Nanobody edits against a ribosome hibernation promoting factor

The target is ribosome hibernation promoting factor from Planctomycetota: MSALENITIVARHLEITEAIKNYALQKAQKIKKFFEWILQIQVTLDIDGDNSHRAEMIVSVSRGPAMVAVASNPDMYRSIDLVVDKIEAQLKKHKGKIQTKIVRRKKPSTTETEGLESGAGA

The starting nanobody, numbered sequentially along its chain: QVQLQESGGGLVQPGGSLRLSCAASGDIRRFLFAGWYRQSPGKQRELVATIDSDGDTFHVYSVKGRFTISRENAKNAWYLQMNSLKPEDTGVYYCHALTNNYRESWGQGTQVTVSS

Predicted starting complex, target first:
């Protein structure tokens, strides 16, 4: 059984601890819960130089291109937090574009609209 | 470095309950992540449950519904309530924390034995 459907943590060129793996997994879970139109998340944890740990996050969404972010830091936990911050910024911007399209479809010239995301009406 | 101290382990019959406590020397409001791991004889240490700074919890499948992690900021501690214990839950339980300066700390471990 996949621990989390549609979330993948990949380590390249290093062995990661269970604690680091679980940290990345839970950060991705939180993102997926918050943005329900997310289809898949892949987190790649790597080395990109001496004392430099790279985190990459690729987020596939139901509408639009995949979102990608990369962050590097001497500490892998910090790289994970940085890449999550970058991805969250992109996701919030994408949510705003979806909400803008919904508002335009609801203008008085059309009487029926549908398909608001969770929390989009706020 | 933050120091962690487990307590509450012991010997219990199958179906019984125990509550583990982890007391921290640092302010747990500054922790990014807190959790419990366990190690059975001859096996690797494995995750049991975590709680993050927002209070969101995660429990591994084998303990979900039986174990509950919680935290108490006023007492600078977090807990693992273990109900419906099974012999397979036997092992040494370690608390773990990640502080906001990205340093990890581990406790010394407390033995939990569930006799069949």
């Amino acid at each position: 059984m996949s621990a989390l459907e549609n979330i993948t943590i990949v380590a390249r060129h290093l062995e990661i601890t269970e604690a680091i793996k679980n940290y990345a997994l839970q950060k991705a879970q939180k993102i997926k819960k918050f943005f329900e139109w997310i289809l898949q998340i892949q987190v790649t944890l790597d080395i990109d130089g001496d004392n430099s740990h790279r985190a990459e996050m690729i987020v596939s969404v139901s509408r639009g291109p995949a979102m990608v972010a990369v962050a590097s830091n001497p500490d892998m936990y910090r790289s994970i937090d940085l890449v999550v911050d970058k991805i969250e910024a992109q996701l919030k911007k994408h949510k705003g574009k979806i909400q803008t399209k919904i508002v335009r479809r609801k203008k008085p010239s059309t009487t029926e609209t549908e398909g608001l995301e969770s929390g989009a009406g706020a | 470095q933050v120091q962690l101290q487990e307590s509450g382990g012991g010997l219990v019959q199958p179906g019984g309950s125990l509550r583990l406590s982890c007391a921290a020397s640092g302010d747990i409001r500054r922790f990014l992540f807190a959790g419990w791991y366990r190690q059975s004889p001859g096996k690797q240490r494995e995750l049991v449950a975590t709680i993050d700074s927002d209070g969101d919890t995660f429990h591994v499948y084998s303990v979900k519904g039986r174990f509950t992690i919680s935290r108490e900021n006023a007492k600078n501690a977090w807990y693992l309530q273990m109900n419906s214990l099974k012999p397979e839950d036997t092992g040494v339980y370690y608390c773990h924390a990640l502080t906001n300066n990205y340093r990890e700390s581990w406790g010394q471990g407390t033995q939990v034995t569930v006799s069949s």

Nothing here is measured: all structures and effects on binding are a model's predictions.

Would the binder edits T50->Y and H96->Q disrupt predicted binding? T50, in CDR2, hydrogen-bonds to target Q26, while H96, in CDR3, only grazes target A19 and Y77.

Prediction: Yes, severely, so both are dropped. Y50 leans on Q26 without the hydrogen bond, and Q96 remains marginal. Binder D52 gains a hydrogen bond to Q26, but binder F58 loses contact with it. The bulky tyrosine may crowd this spot, though neither edit is tried alone.

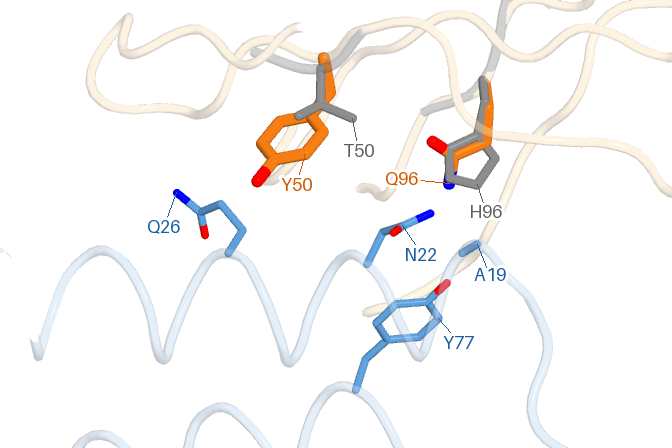
T50->Y and H96->Q near target A19, N22, Q26 and Y77, with old side chains gray, new ones orange and target residues blue. Throughout, dashed lines are the polar contacts of just the one model drawn; only those that persist from model to model count as bonds in the text.

Does F33->S strengthen predicted binding? F33, in CDR1, rests against target Y23 and Q26.

Prediction: Yes, it does, and this becomes the running best. S33 touches only Y23. A smaller side chain probably lets the neighboring binder residues settle closer to the target helix.

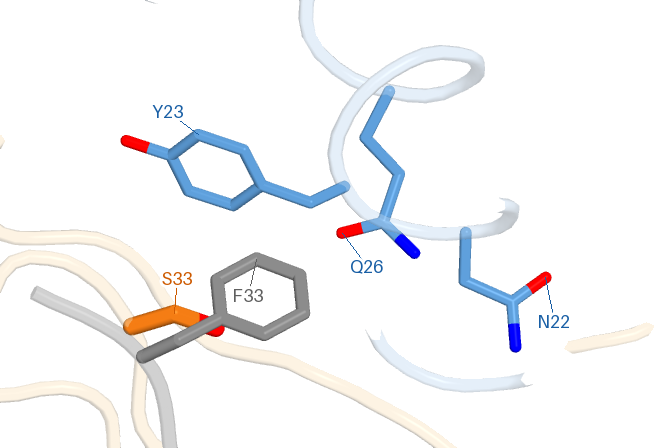
F33->S beside target N22, Y23 and Q26.

I'm curious: does F58->L leave the target more firmly bound in the model than the running best does? F58, in CDR2, lies against target Q26 and Q29.

Prediction: No, about as firmly, so F58 stays. Leucine reaches target L25 and Q26, and binder Y37 and D56 gain contacts while T50 loses some. The changes seem to cancel.

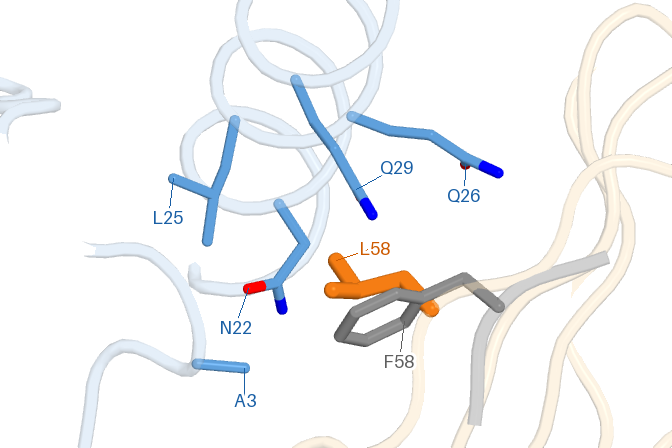
F58->L among target N22, L25, Q26 and Q29.

Would D54->E make the binder better? D54, in CDR2, forms a salt bridge with target K30.

Prediction: Probably not; it looks unchanged, and D54 stays. Glutamate keeps the bridge, suggesting that charge matters more than length here.

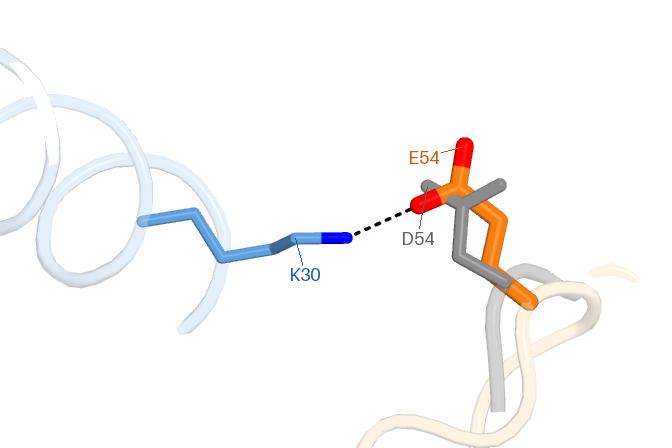
D54->E beside target K30.

Do L32->Q, S33->A, F58->W and L98->F improve predicted binding? In CDR1, L32 brushes target Y23 and D81, and S33 meets Y23. F58 contacts target Q26 and Q29, and L98, in CDR3, sits against target Y23 and Y77.

Prediction: No, they make it much worse and are discarded. The binder has no reliable placement. Two larger aromatic side chains may overfill the interface, but the four edits cannot be separated.

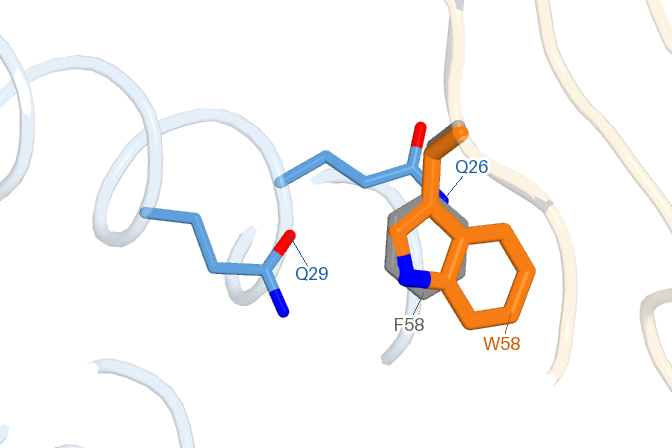
F58->W overlaid on the earlier pose, with target Q26 and Q29.

Would F58->N and Y102->E disrupt predicted binding? F58 covers target Q26 and Q29. Y102, in CDR3, lies against target Y77, R78 and D81, hydrogen-bonding to D81.

Prediction: Yes, badly, and neither is kept. The binder shifts to another pose, with N58 at target V68 and Q90 and E102 salt-bridged to target R63. Losing both rings plausibly undermines the original site.

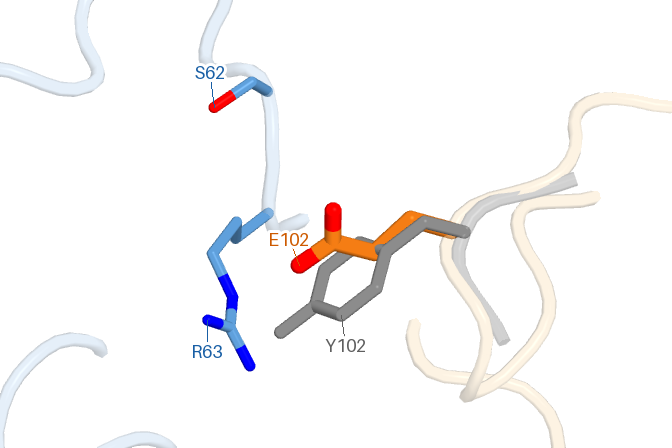
Y102->E near target S62 and R63, with the old binder overlaid on the new pose.

Do D56->S and L98->M strengthen predicted binding? D56, in CDR2, pairs with target K30, and L98 touches target Y23 and Y77.

Prediction: No, binding gets far weaker, and the running best stands. No dependable pose emerges. Serine cannot form the salt bridge and methionine is more flexible than leucine; either could be responsible.

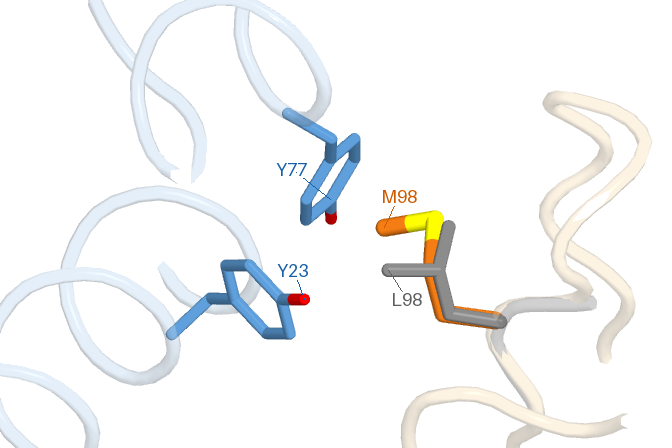
L98->M overlaid on the earlier pose, with target Y23 and Y77.

Do L32->D, D56->Y, Y102->H and E104->T give a firmer modelled hold than the running best? L32 skims target Y23 and D81, D56 bridges to target K30, and Y102 contacts target Y77, R78 and D81. E104, in CDR3, hydrogen-bonds to Y77.

Prediction: No, a much looser one, so all are dropped. The placement is uncertain. Several polar contacts are at risk together, and an acid at binder position 32 may repel D81.

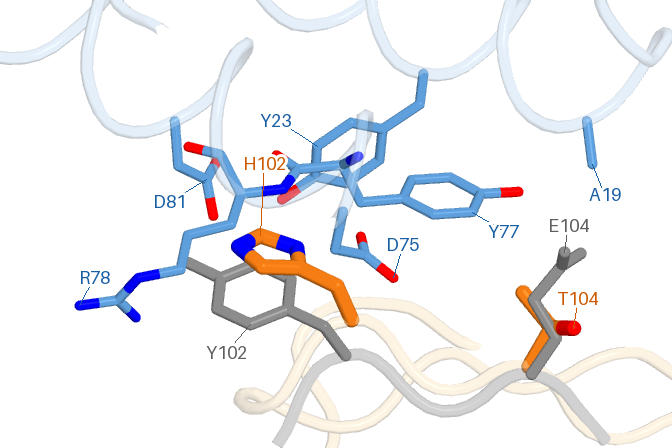
Y102->H and E104->T overlaid on the earlier pose, with target Y77, R78 and D81.

Would T50->I and Y102->R make the binder better? T50 touches and hydrogen-bonds to target Q26, while Y102 spans target Y77, R78 and D81.

Prediction: Probably not; it looks far worse, and the pair is set aside. The model cannot place the binder with confidence. Arginine may be a poor substitute for a ring next to positively charged R78, though its effect is not isolated.

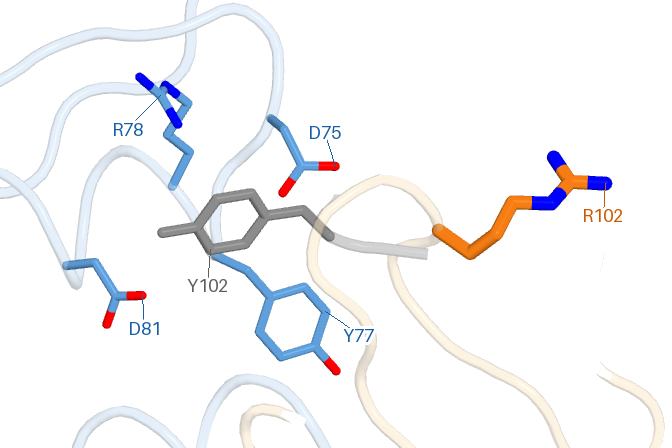
Y102->R overlaid on the earlier pose, with target Y77, R78 and D81.

Do T50->P, D56->M, L98->M and Y102->L improve predicted binding? The old residues engage, respectively, target Q26, K30, the Y23 and Y77 pair, and the patch of Y77, R78 and D81.

Prediction: No, they make it far worse, and none carries forward. There is no trustworthy pose. The edits remove side chains that supply two hydrogen bonds and a salt bridge, and proline may distort the binder's strand.

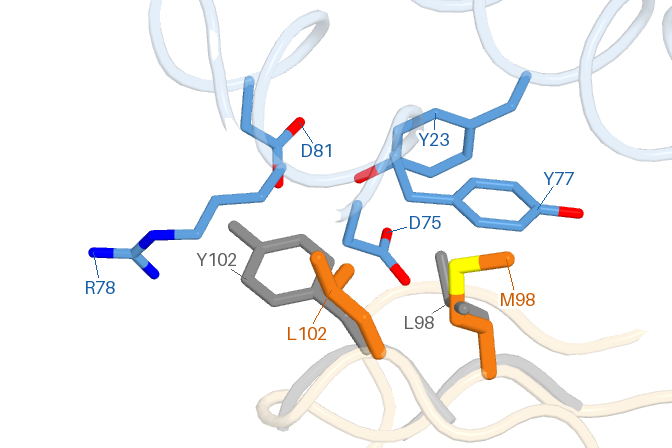
Y102->L and L98->M overlaid on the earlier pose, with target Y23, Y77, R78 and D81.

Would L32->K and F58->I disrupt predicted binding? L32 is in slight contact with target Y23 and D81, and F58 rests on target Q26 and Q29.

Prediction: No, binding looks undisturbed, and the running best remains. K32 forms a salt bridge with D81 and I58 keeps both contacts, but binder T50 fits less closely against Q26, perhaps offsetting the bridge.

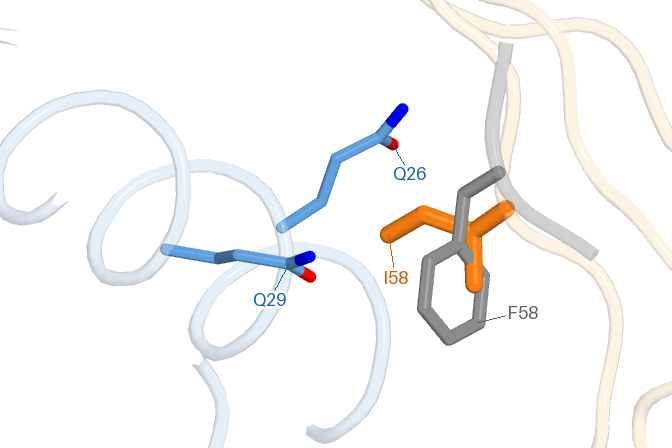
F58->I beside target Q26 and Q29.

Do D52->E and L98->Q strengthen predicted binding? D52, in CDR2, forms a salt bridge with target K30, and L98 nestles against target Y23 and Y77.

Prediction: No, binding gets much weaker, and both are discarded. No convincing pose is found. Polar glutamine probably suits the two tyrosine rings poorly, although the longer acid could also contribute.

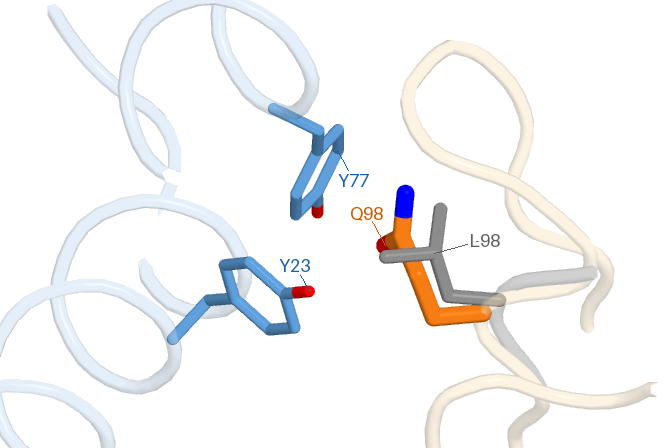
L98->Q overlaid on the earlier pose, with target Y23 and Y77.

I wonder whether L32->K and H96->F leave the target more firmly bound in the model than the running best does. L32 grazes target Y23 and D81, and H96 hardly reaches target A19 and Y77.

Prediction: Yes, more firmly, and both enter the running best. K32 lies along Y23, while F96 takes over contact with A19 from binder Y37. A nonpolar ring plausibly suits alanine's methyl group, but the credit belongs to the pair.

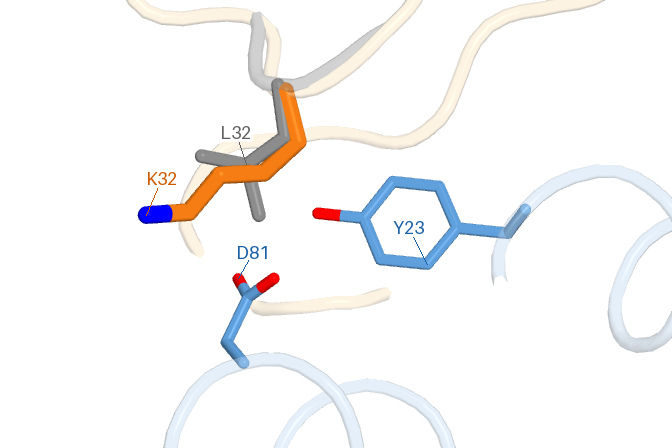
L32->K beside target Y23 and D81.

Would S33->V, A34->V, T50->I and F58->L make the binder better? S33 touches target Y23, A34 has no lasting target contact, T50 hydrogen-bonds to target Q26, and F58 meets Q26 and target Q29.

Prediction: Probably, yes, and all four carry forward. V33 keeps Y23, and V34 still makes no steady contact. I50 meets target N22 and Q26, and L58 reaches target L4, N22, L25 and Q26. Binder D52 and the backbone of D56 now hydrogen-bond to Q26. Medium nonpolar side chains seem to fit this helix well together, although F58->L alone was neutral. Isoleucine's presence here also points to Y102->R as the likelier problem in their earlier pairing.

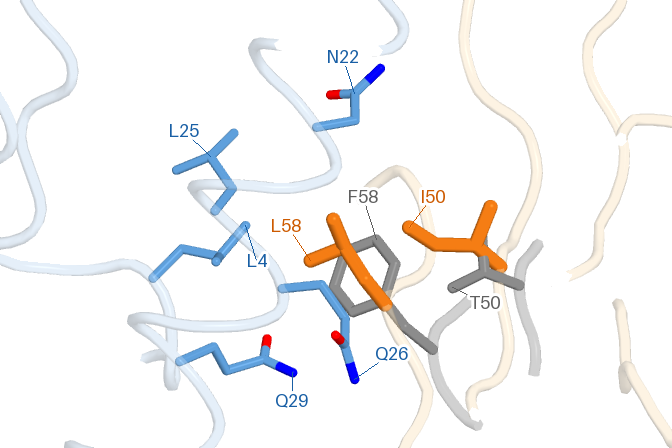
F58->L and T50->I among target L4, N22, L25, Q26 and Q29.

Does T57->S improve predicted binding? T57, in CDR2, hydrogen-bonds to target Q29 through its backbone.

Prediction: No, it's roughly neutral, and T57 stays. Serine keeps the bond, as expected for a backbone contact. Binder D52 adds a salt bridge to target K27 without evident benefit.

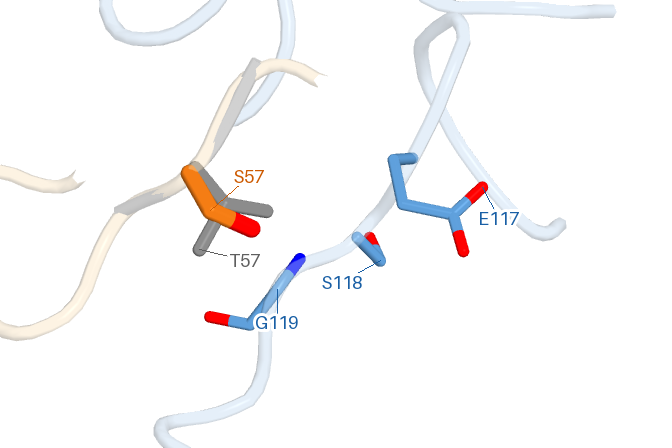
T57->S with target E117, S118 and G119, the old binder overlaid on the new pose.

Would L58->S and E104->V disrupt predicted binding? L58 contacts target L4, N22, L25 and Q26, while E104 touches and hydrogen-bonds to target Y77.

Prediction: Yes, severely, so neither is kept. The binder's position becomes uncertain. Serine is probably too small and polar to cover the leucines, and valine's side chain cannot hydrogen-bond.

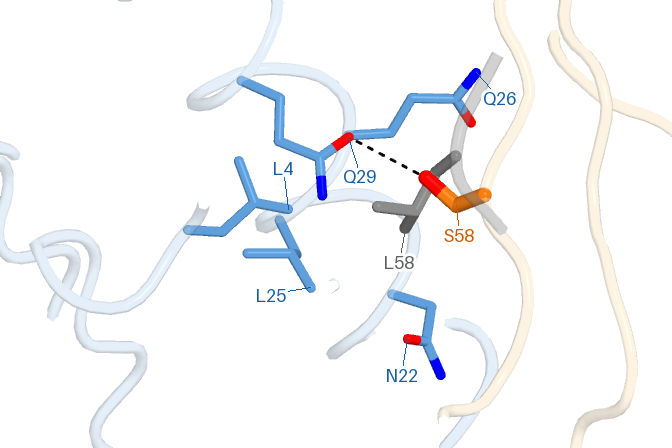
L58->S among target L4, N22, L25, Q26 and Q29.

Do K32->L and D54->N strengthen predicted binding? K32 lies along target Y23 and now forms a salt bridge with target D81, while D54 pairs with target K30.

Prediction: No, binding gets far weaker, and both are dropped. L32 and N54 only brush those partners. Losing two salt bridges at once is the likely cause.

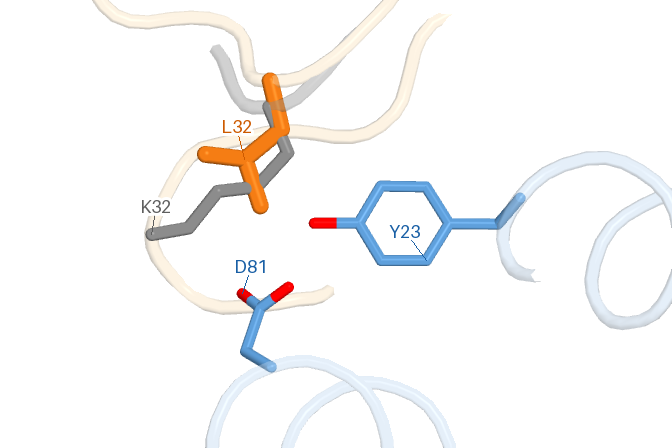
K32->L beside target Y23 and D81.

The best design overall carries L32->K, F33->V, A34->V, T50->I, F58->L and H96->F. It is predicted to bind far better than the start, with a confidently modelled interface.

Its sequence: QVQLQESGGGLVQPGGSLRLSCAASGDIRRFKVVGWYRQSPGKQRELVAIIDSDGDTLHVYSVKGRFTISRENAKNAWYLQMNSLKPEDTGVYYCFALTNNYRESWGQGTQVTVSS

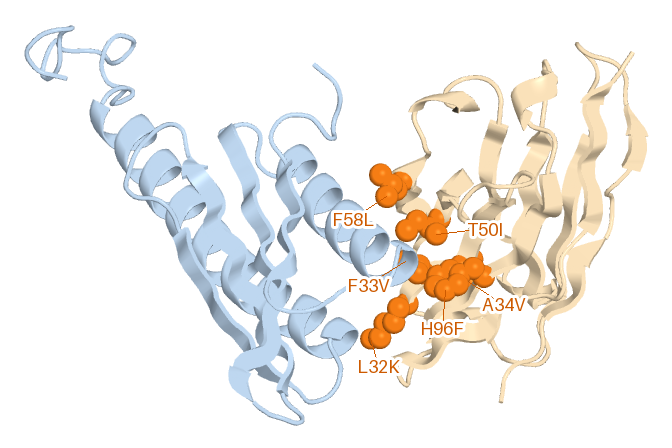
The final complex, with the target pale blue, the binder pale orange and side chains that differ from the start as orange spheres.

For this target, the predictions favor a nonpolar center with polar contacts around it. Binder I50 and L58 cover the helix around target N22, L25 and Q26, supported by framework Y37 and L47. Binder position 33 suits a small side chain against target Y23, F96 covers target A19, and L98 meets target Y23 and Y77.

Around that center, the predictions favor acids at binder positions 52, 54 and 56 facing target K30, and lysine at binder 32 facing target D81. Binder Y102 and E104 supply hydrogen bonds to target D81 and Y77, respectively.

They argue against large rings at binder 33 or 50, small polar residues at 58, removing the acids, and replacing L98, Y102 or E104. Apart from position 33, these cautions rest on combined edits, so each position's share is uncertain.